The target is membrane-bound lysozyme inhibitor of c-type lysozyme (MliC) from Mesorhizobium sp. J18.

Target sequence: MAVILLSACVASTETAQDGAQPRFATYSCDDGTEMTVEAVQDKVHVVGPHGTEVELPASPPTQRSRYGTPPYALVIEGTEALWMVSGEVPVTCNR

Starting minibinder sequence: NNMSRIARLNPIVIIMQPEVRILRKAGLSKSEIKEIAKKKISELAPDDAKLREIATDLIFDPINQ

In silico complex, binder last:
Amino acid sequence: MAVILLSACVASTETAQDGAQPRFATYSCDDGTEMTVEAVQDKVHVVGPHGTEVELPASPPTQRSRYGTPPYALVIEGTEALWMVSGEVPVTCNR
Amino acid sequence: NNMSRIARLNPIVIIMQPEVRILRKAGLSKSEIKEIAKKKISELAPDDAKLREIATDLIFDPINQ
Repeated sequence: MAVILLSACVASTETAQDGAQPRFATYSCDDGTEMTVEAVQDKVHVVGPHGTEVELPASPPTQRSRYGTPPYALVIEGTEALWMVSGEVPVTCNR
Repeated sequence: NNMSRIARLNPIVIIMQPEVRILRKAGLSKSEIKEIAKKKISELAPDDAKLREIATDLIFDPINQ
């Protein structure tokens, strides 16, 4: 009978601005750990790999991609993130 | 291989962290180390100015402490 093949494969990827990050996100990290990131006002509350719990301000404060307070840094881009602790191997995480 | 900016940033950090520490231990000034690091980062990421900016900020500000 009638064959209606509607391929609505809209591969719409929009380069997200800093504000595309969900308020709460759980990441799976390449070292087998988890990381959670929660937006709290102008900071992020991070439970990092190995259970480190910190709040990091946006640096600079006008964007939502980079956060840090020594010795910690977090870079978020799209569904990926890089977690850094000074002196340790950086960890790539994905959501 | 199509690598995202984050996927490219990780190995850059791994390469640069110990090099900056070696230069600091050798007694180079902060400005000398910054110029050397920026040159190396430019070699590692010639095609992406944003990646170079992020890598430089990460390597230099929090990690030099």

All structures and binding outcomes described here are computed rather than measured.

## Step 1

R5F/I6P/I14S/D57E replaces binder R5, salt-bridged to target E77, and I6, which rests against target V75, E77, E80, A81 and L82. Binder I14 meets target V89 and P90, while D57 grazes target R66. Following these changes, predicted binding is greatly reduced. No reliable pose emerges; proline may distort helix 1, and phenylalanine cannot form the salt bridge.

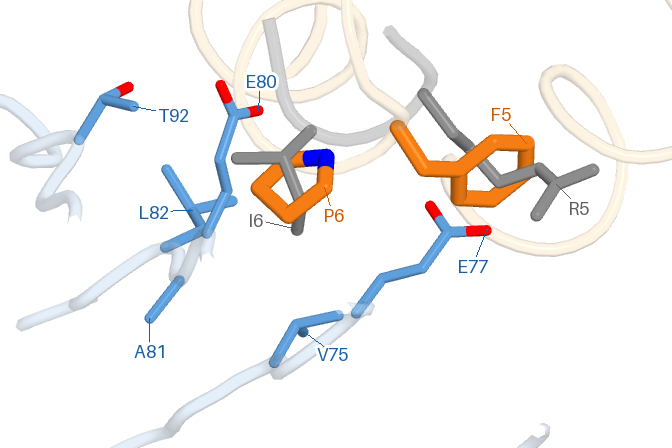
I6P and R5F near target V75, E77 and L82, with old side chains gray, new ones orange and target residues blue. Here and below, any dashes link polar atoms that lie close in one sampled model; the description keeps to bonds found in a majority of the models.

## Step 2

I6E/V13A/L58M alters binder I6 along with V13, which contacts target M84 and P90, and L58, which contacts target V75 and M84. The computed result is a large loss relative to the incumbent, still the starting design. The binder cannot be placed confidently, plausibly because glutamate brings negative charge toward target E77 and E80.

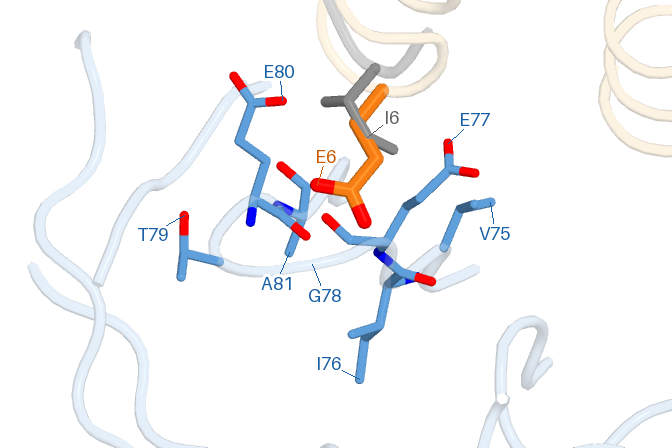
I6E overlaid on the earlier pose, near target V75, E77 and E80.

## Step 3

R5Y/I6V/K50W/E53Y changes two binder residues touching target E77, plus K50 and E53, which lack stable contacts. Versus the incumbent, the variant is predicted to bind much more weakly. Its pose is uncertain; losing arginine's charge and shortening I6 may both contribute.

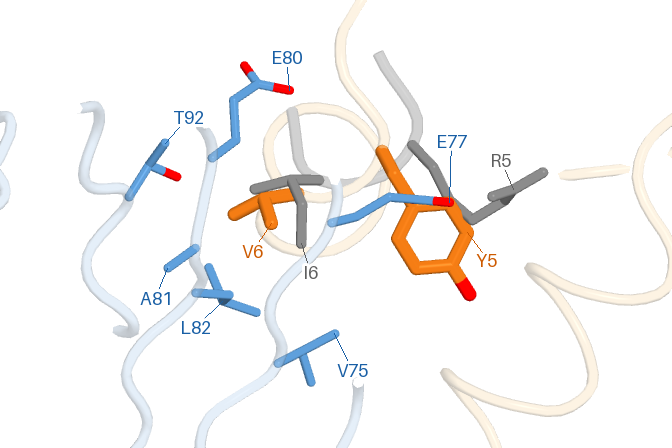
I6V and R5Y overlaid on the earlier pose, near target E77 and L82.

## Step 4

S4G/I14A/L58F affects binder S4, hydrogen-bonded to target E80, and the nonpolar contacts of binder I14 and L58. Modelled binding drops sharply, leaving no dependable pose. Glycine and alanine offer less contact, and phenylalanine may crowd target V75 and M84.

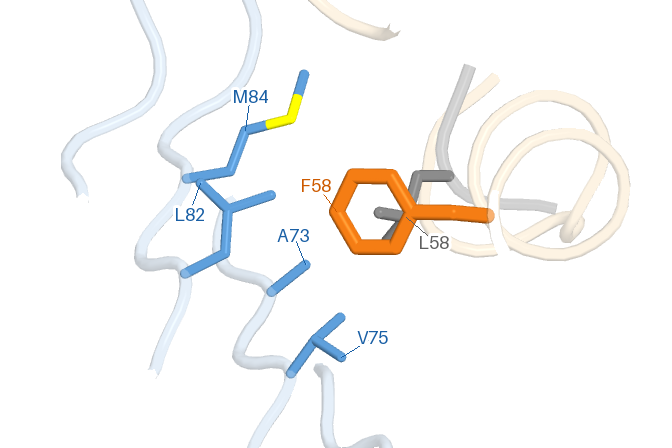
L58F beside target V75 and M84.

## Step 5

I6R/N10M/I14T replaces binder I6 and I14 together with N10, which touches target L82 and P90 and hydrogen-bonds to target T92 and the P90 backbone. The predicted result is a heavy loss. No pose is convincing; arginine probably suits the partly nonpolar site of I6 poorly, and methionine cannot reproduce asparagine's hydrogen bonds.

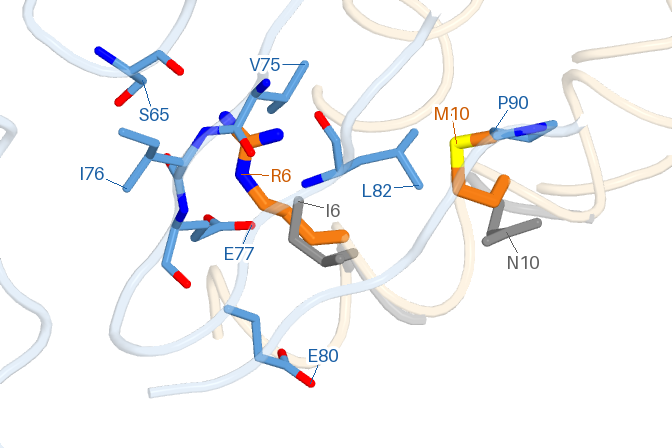
I6R and N10M overlaid on the earlier pose, near target V75, L82 and P90.

## Step 6

N10R/I33M/P62V changes the binder's hydrogen-bonding N10, its noncontacting I33, and P62, which grazes target P70. The variant is predicted to be the stronger binder and becomes the incumbent.

Binder R10 keeps target L82 and P90, including the backbone hydrogen bond, but loses target T92. Binder V62 meets target A73 and binder Q65 gains target P70, while binder I14 leaves target V89. The added packing may help, although no change is isolated.

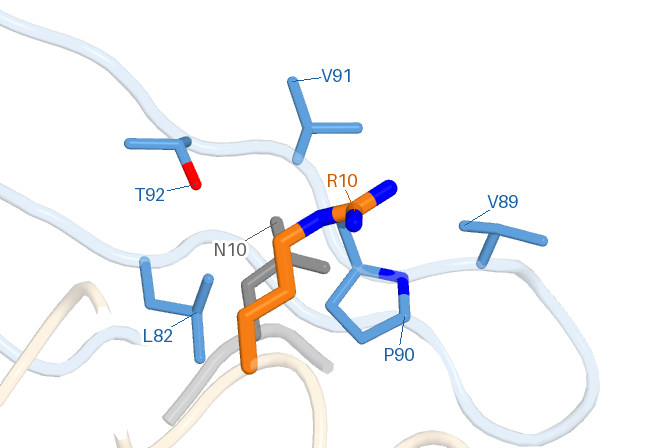
N10R beside target L82, P90 and T92.

## Step 7

S4N/I14M/E53Y/N64Q alters binder S4 and I14, at target E80 and P90 respectively, the noncontacting N64, and E53, now salt-bridged to target R66. Predicted binding is greatly reduced. Binder N4 keeps the hydrogen bond and M14 adds target V89, but Y53 only brushes target R66. Losing that bridge, and helix 3 contacts with target A73 and V75, may outweigh the gains.

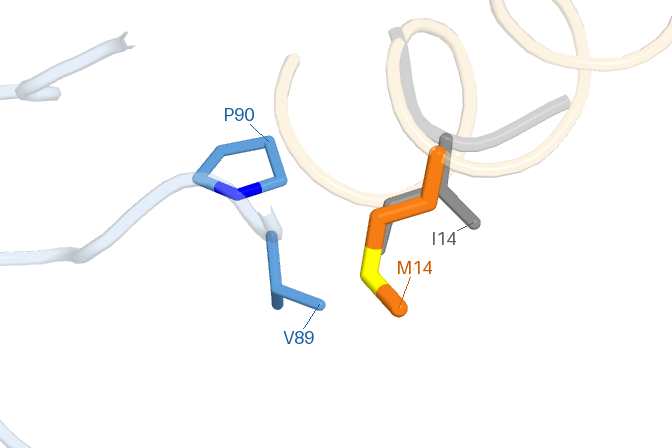
I14M beside target V89 and P90.

## Step 8

N1Q/I14E/V62Y replaces the binder's noncontacting N1, I14 at target P90, and V62 at target A73. The computed result is a large loss. Binder Y62 contacts target S86 instead, and binder E53 loses its bridge to target R66, although binder R10 gains one to target D30. Charged E14 remains against the target's nonpolar P90, probably an unfavorable pairing.

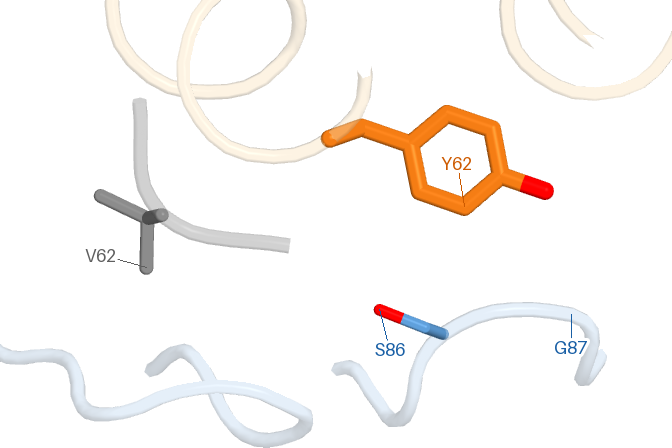
V62Y near target S86 and G87, with the old binder overlaid on the new pose.

## Step 9

R10A/K40R/S42G changes binder R10, which engages target L82 and P90, and two noncontacting helix 2 residues. The variant is expected to bind more weakly than the incumbent. Binder A10 scarcely reaches the target and loses the backbone hydrogen bond, the likeliest cause; binder I54 also leaves target V75.

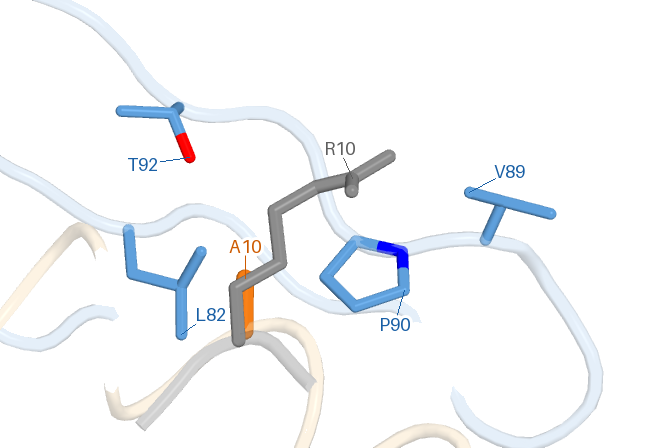
R10A beside target L82, P90 and T92.

## Step 10

R10L/E53K replaces the binder side chains bonded to the target's P90 backbone and R66. Following these changes, modelled binding falls steeply, with no trustworthy pose. Leucine's side chain cannot donate a hydrogen bond, and lysine may repel target R66.

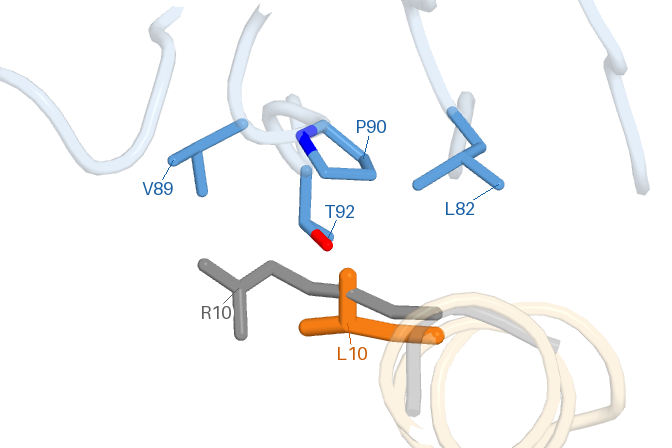
R10L beside target L82 and P90.

## Step 11

I54Q/I63E alters binder I54, which lies against target R66 and V75, and the noncontacting I63. The predicted result is a loss. Binder E63 hydrogen-bonds to target S86, but Q54 makes only glancing contacts, and binder R5 and E53 lose their salt bridges. Nonpolar bulk at position 54 may help seat helix 3.

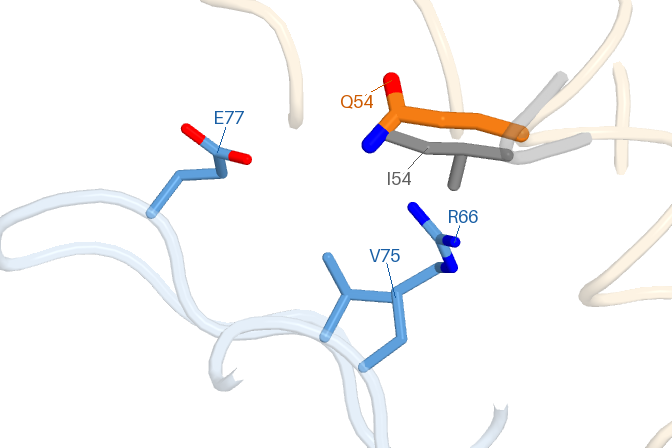
I54Q beside target R66, V75 and E77.

## Step 12

I6N/D57L replaces binder I6, nestled by target V75 and L82, and D57, now salt-bridged to target R66. The variant is predicted to be a far weaker binder. Binder N6 hydrogen-bonds to target V75 and E77 but loses target E80, A81 and L82. Binder L57 touches target R66 without a salt bridge, and binder R5 also loses its bridge. The new hydrogen bonds apparently cannot compensate.

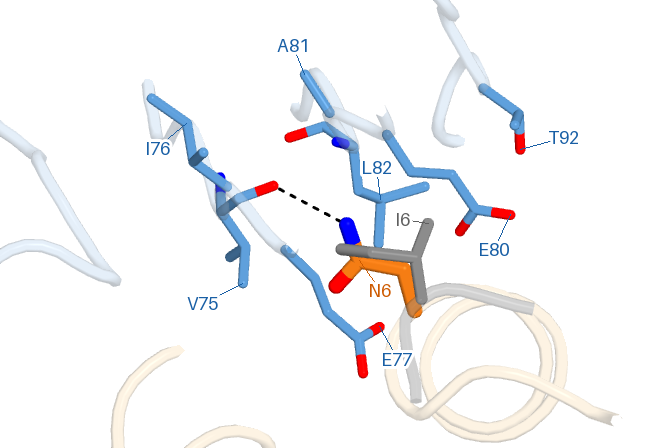
I6N beside target V75, E77 and L82.

## Step 13

I6F/L9F/D57E/N64K enlarges binder I6 and L9, both against target V75 and L82, lengthens the salt-bridging D57 and changes the noncontacting N64. Computed binding is greatly reduced. The pose is unresolved, perhaps because two aromatic rings overfill this site.

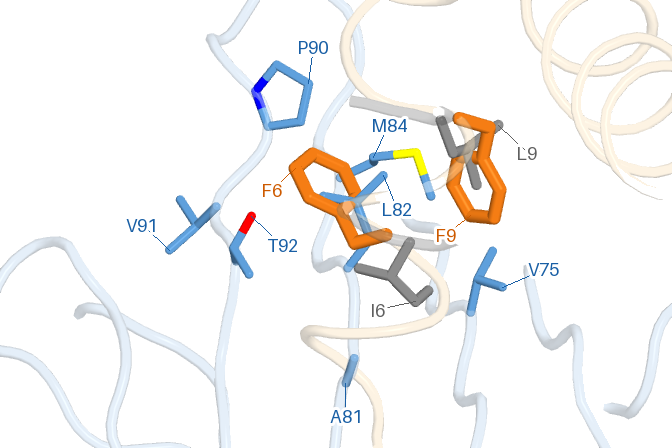
I6F and L9F overlaid on the earlier pose, near target V75, L82 and M84.

## Step 14

N2P/A26K changes residues in the binder's opening loop and helix 1, neither with lasting target contact. The predicted result is a gain, and the variant becomes the incumbent. Neither new residue engages the target, so contacts do not explain the improvement.

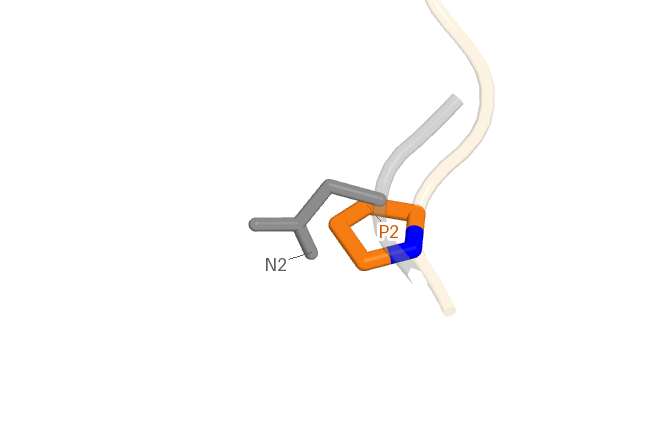
N2P, with no target residue close enough to draw.

## Step 15

I54F/N64S/Q65R replaces binder I54 at target R66 and V75, the noncontacting N64, and Q65 at target P70. The variant is predicted to bind about as well as the incumbent, which stays. Binder F54 keeps both partners, suggesting room for a ring. Helix 3 gains packing against target R66, possibly offsetting contacts lost at binder positions 9 and 65.

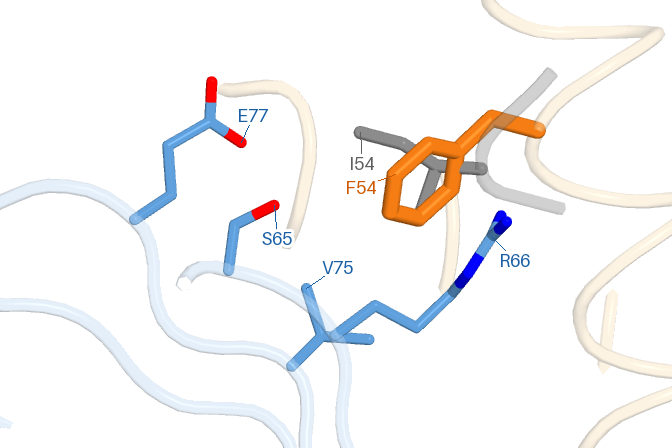
I54F beside target R66 and V75.

## Step 16

L9D/L58I alters two binder leucines that share target V75 and reach target L82 and M84, respectively. Predicted binding declines sharply, without a credible pose. Burying aspartate against nonpolar residues is probably costly, and isoleucine's different branching may add to the penalty.

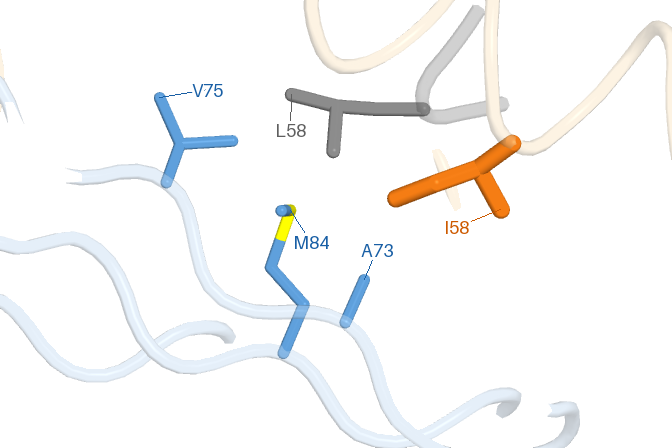
L58I beside target A73, V75 and M84.

## Step 17

S4N/D57P replaces the binder's polar partners for target E80 and R66. The modelled result is a loss. Binder N4 only skims target E80, while P57 touches target R66, whose salt bridges to binder positions 53 and 57 both disappear. Their absence probably matters, and proline may also strain helix 3.

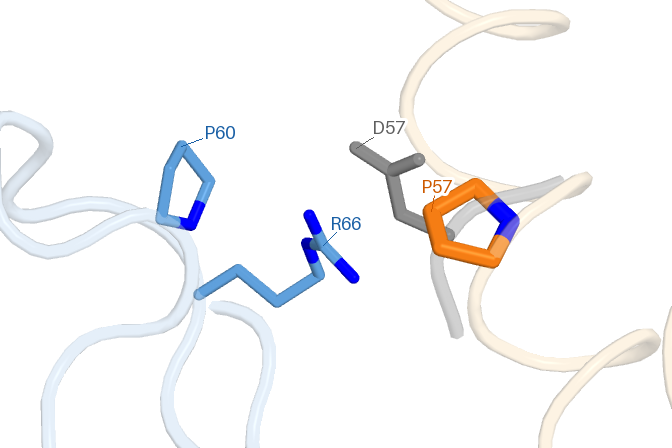
D57P beside target P60 and R66.

## Step 18

P2H/P11L/K40R/N64D changes four binder residues without persistent target contacts. Versus the incumbent, the variant is predicted to bind much more strongly, and it is carried forward.

The new residues also lack stable contacts. Elsewhere, binder I14 regains target V89, binder Q17 hydrogen-bonds to the target E88 backbone, and binder V62 leaves target A73. Binder K50 trades proximity to like-charged target R66 for a salt bridge with target E77. Removing P11 may regularize helix 1, but no single change can be credited.

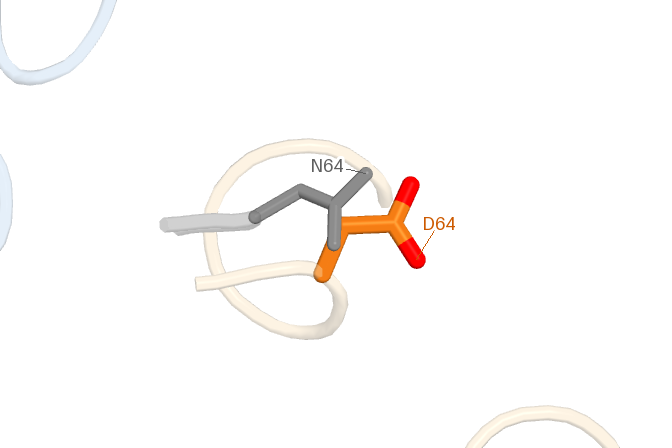
N64D, with no target residue close enough to draw.

## Final design and target preferences

The best design carries N2H/N10R/P11L/A26K/I33M/K40R/P62V/N64D. Its interface is modelled confidently, and its predicted binding far exceeds that of the starting design.

Final sequence: NHMSRIARLRLIVIIMQPEVRILRKKGLSKSEMKEIAKKRISELAPDDAKLREIATDLIFDVIDQ

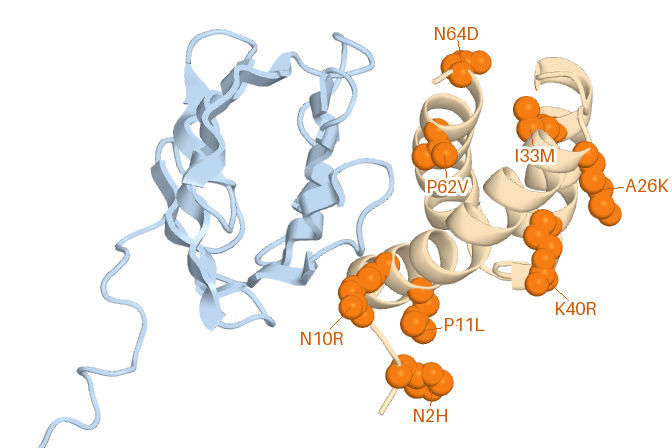
The final complex, with the target pale blue, the binder pale orange and side chains differing from the start as orange spheres.

The predictions favor aliphatic side chains at binder positions 6, 9, 13, 14 and 58, covering target V75, L82 and M84 on the strands and V89 and P90 in a loop. Binder position 54 appears to accept isoleucine or phenylalanine.

Around this core, they favor positive binder R5 and K50 facing target E77, and negative binder D57 facing target R66. Hydrogen bonds complete the modelled interface, linking binder S4 to target E80, binder Q65 to target S86, and binder R10 and Q17 to the target's loop backbone.

The predictions disfavor variants with charged or polar residues in the core, rings at binder positions 6, 9 or 58, new prolines in the contacting helices, or no side-chain hydrogen-bond donor at position 10. Because every step combines changes, these single-position preferences remain inferences.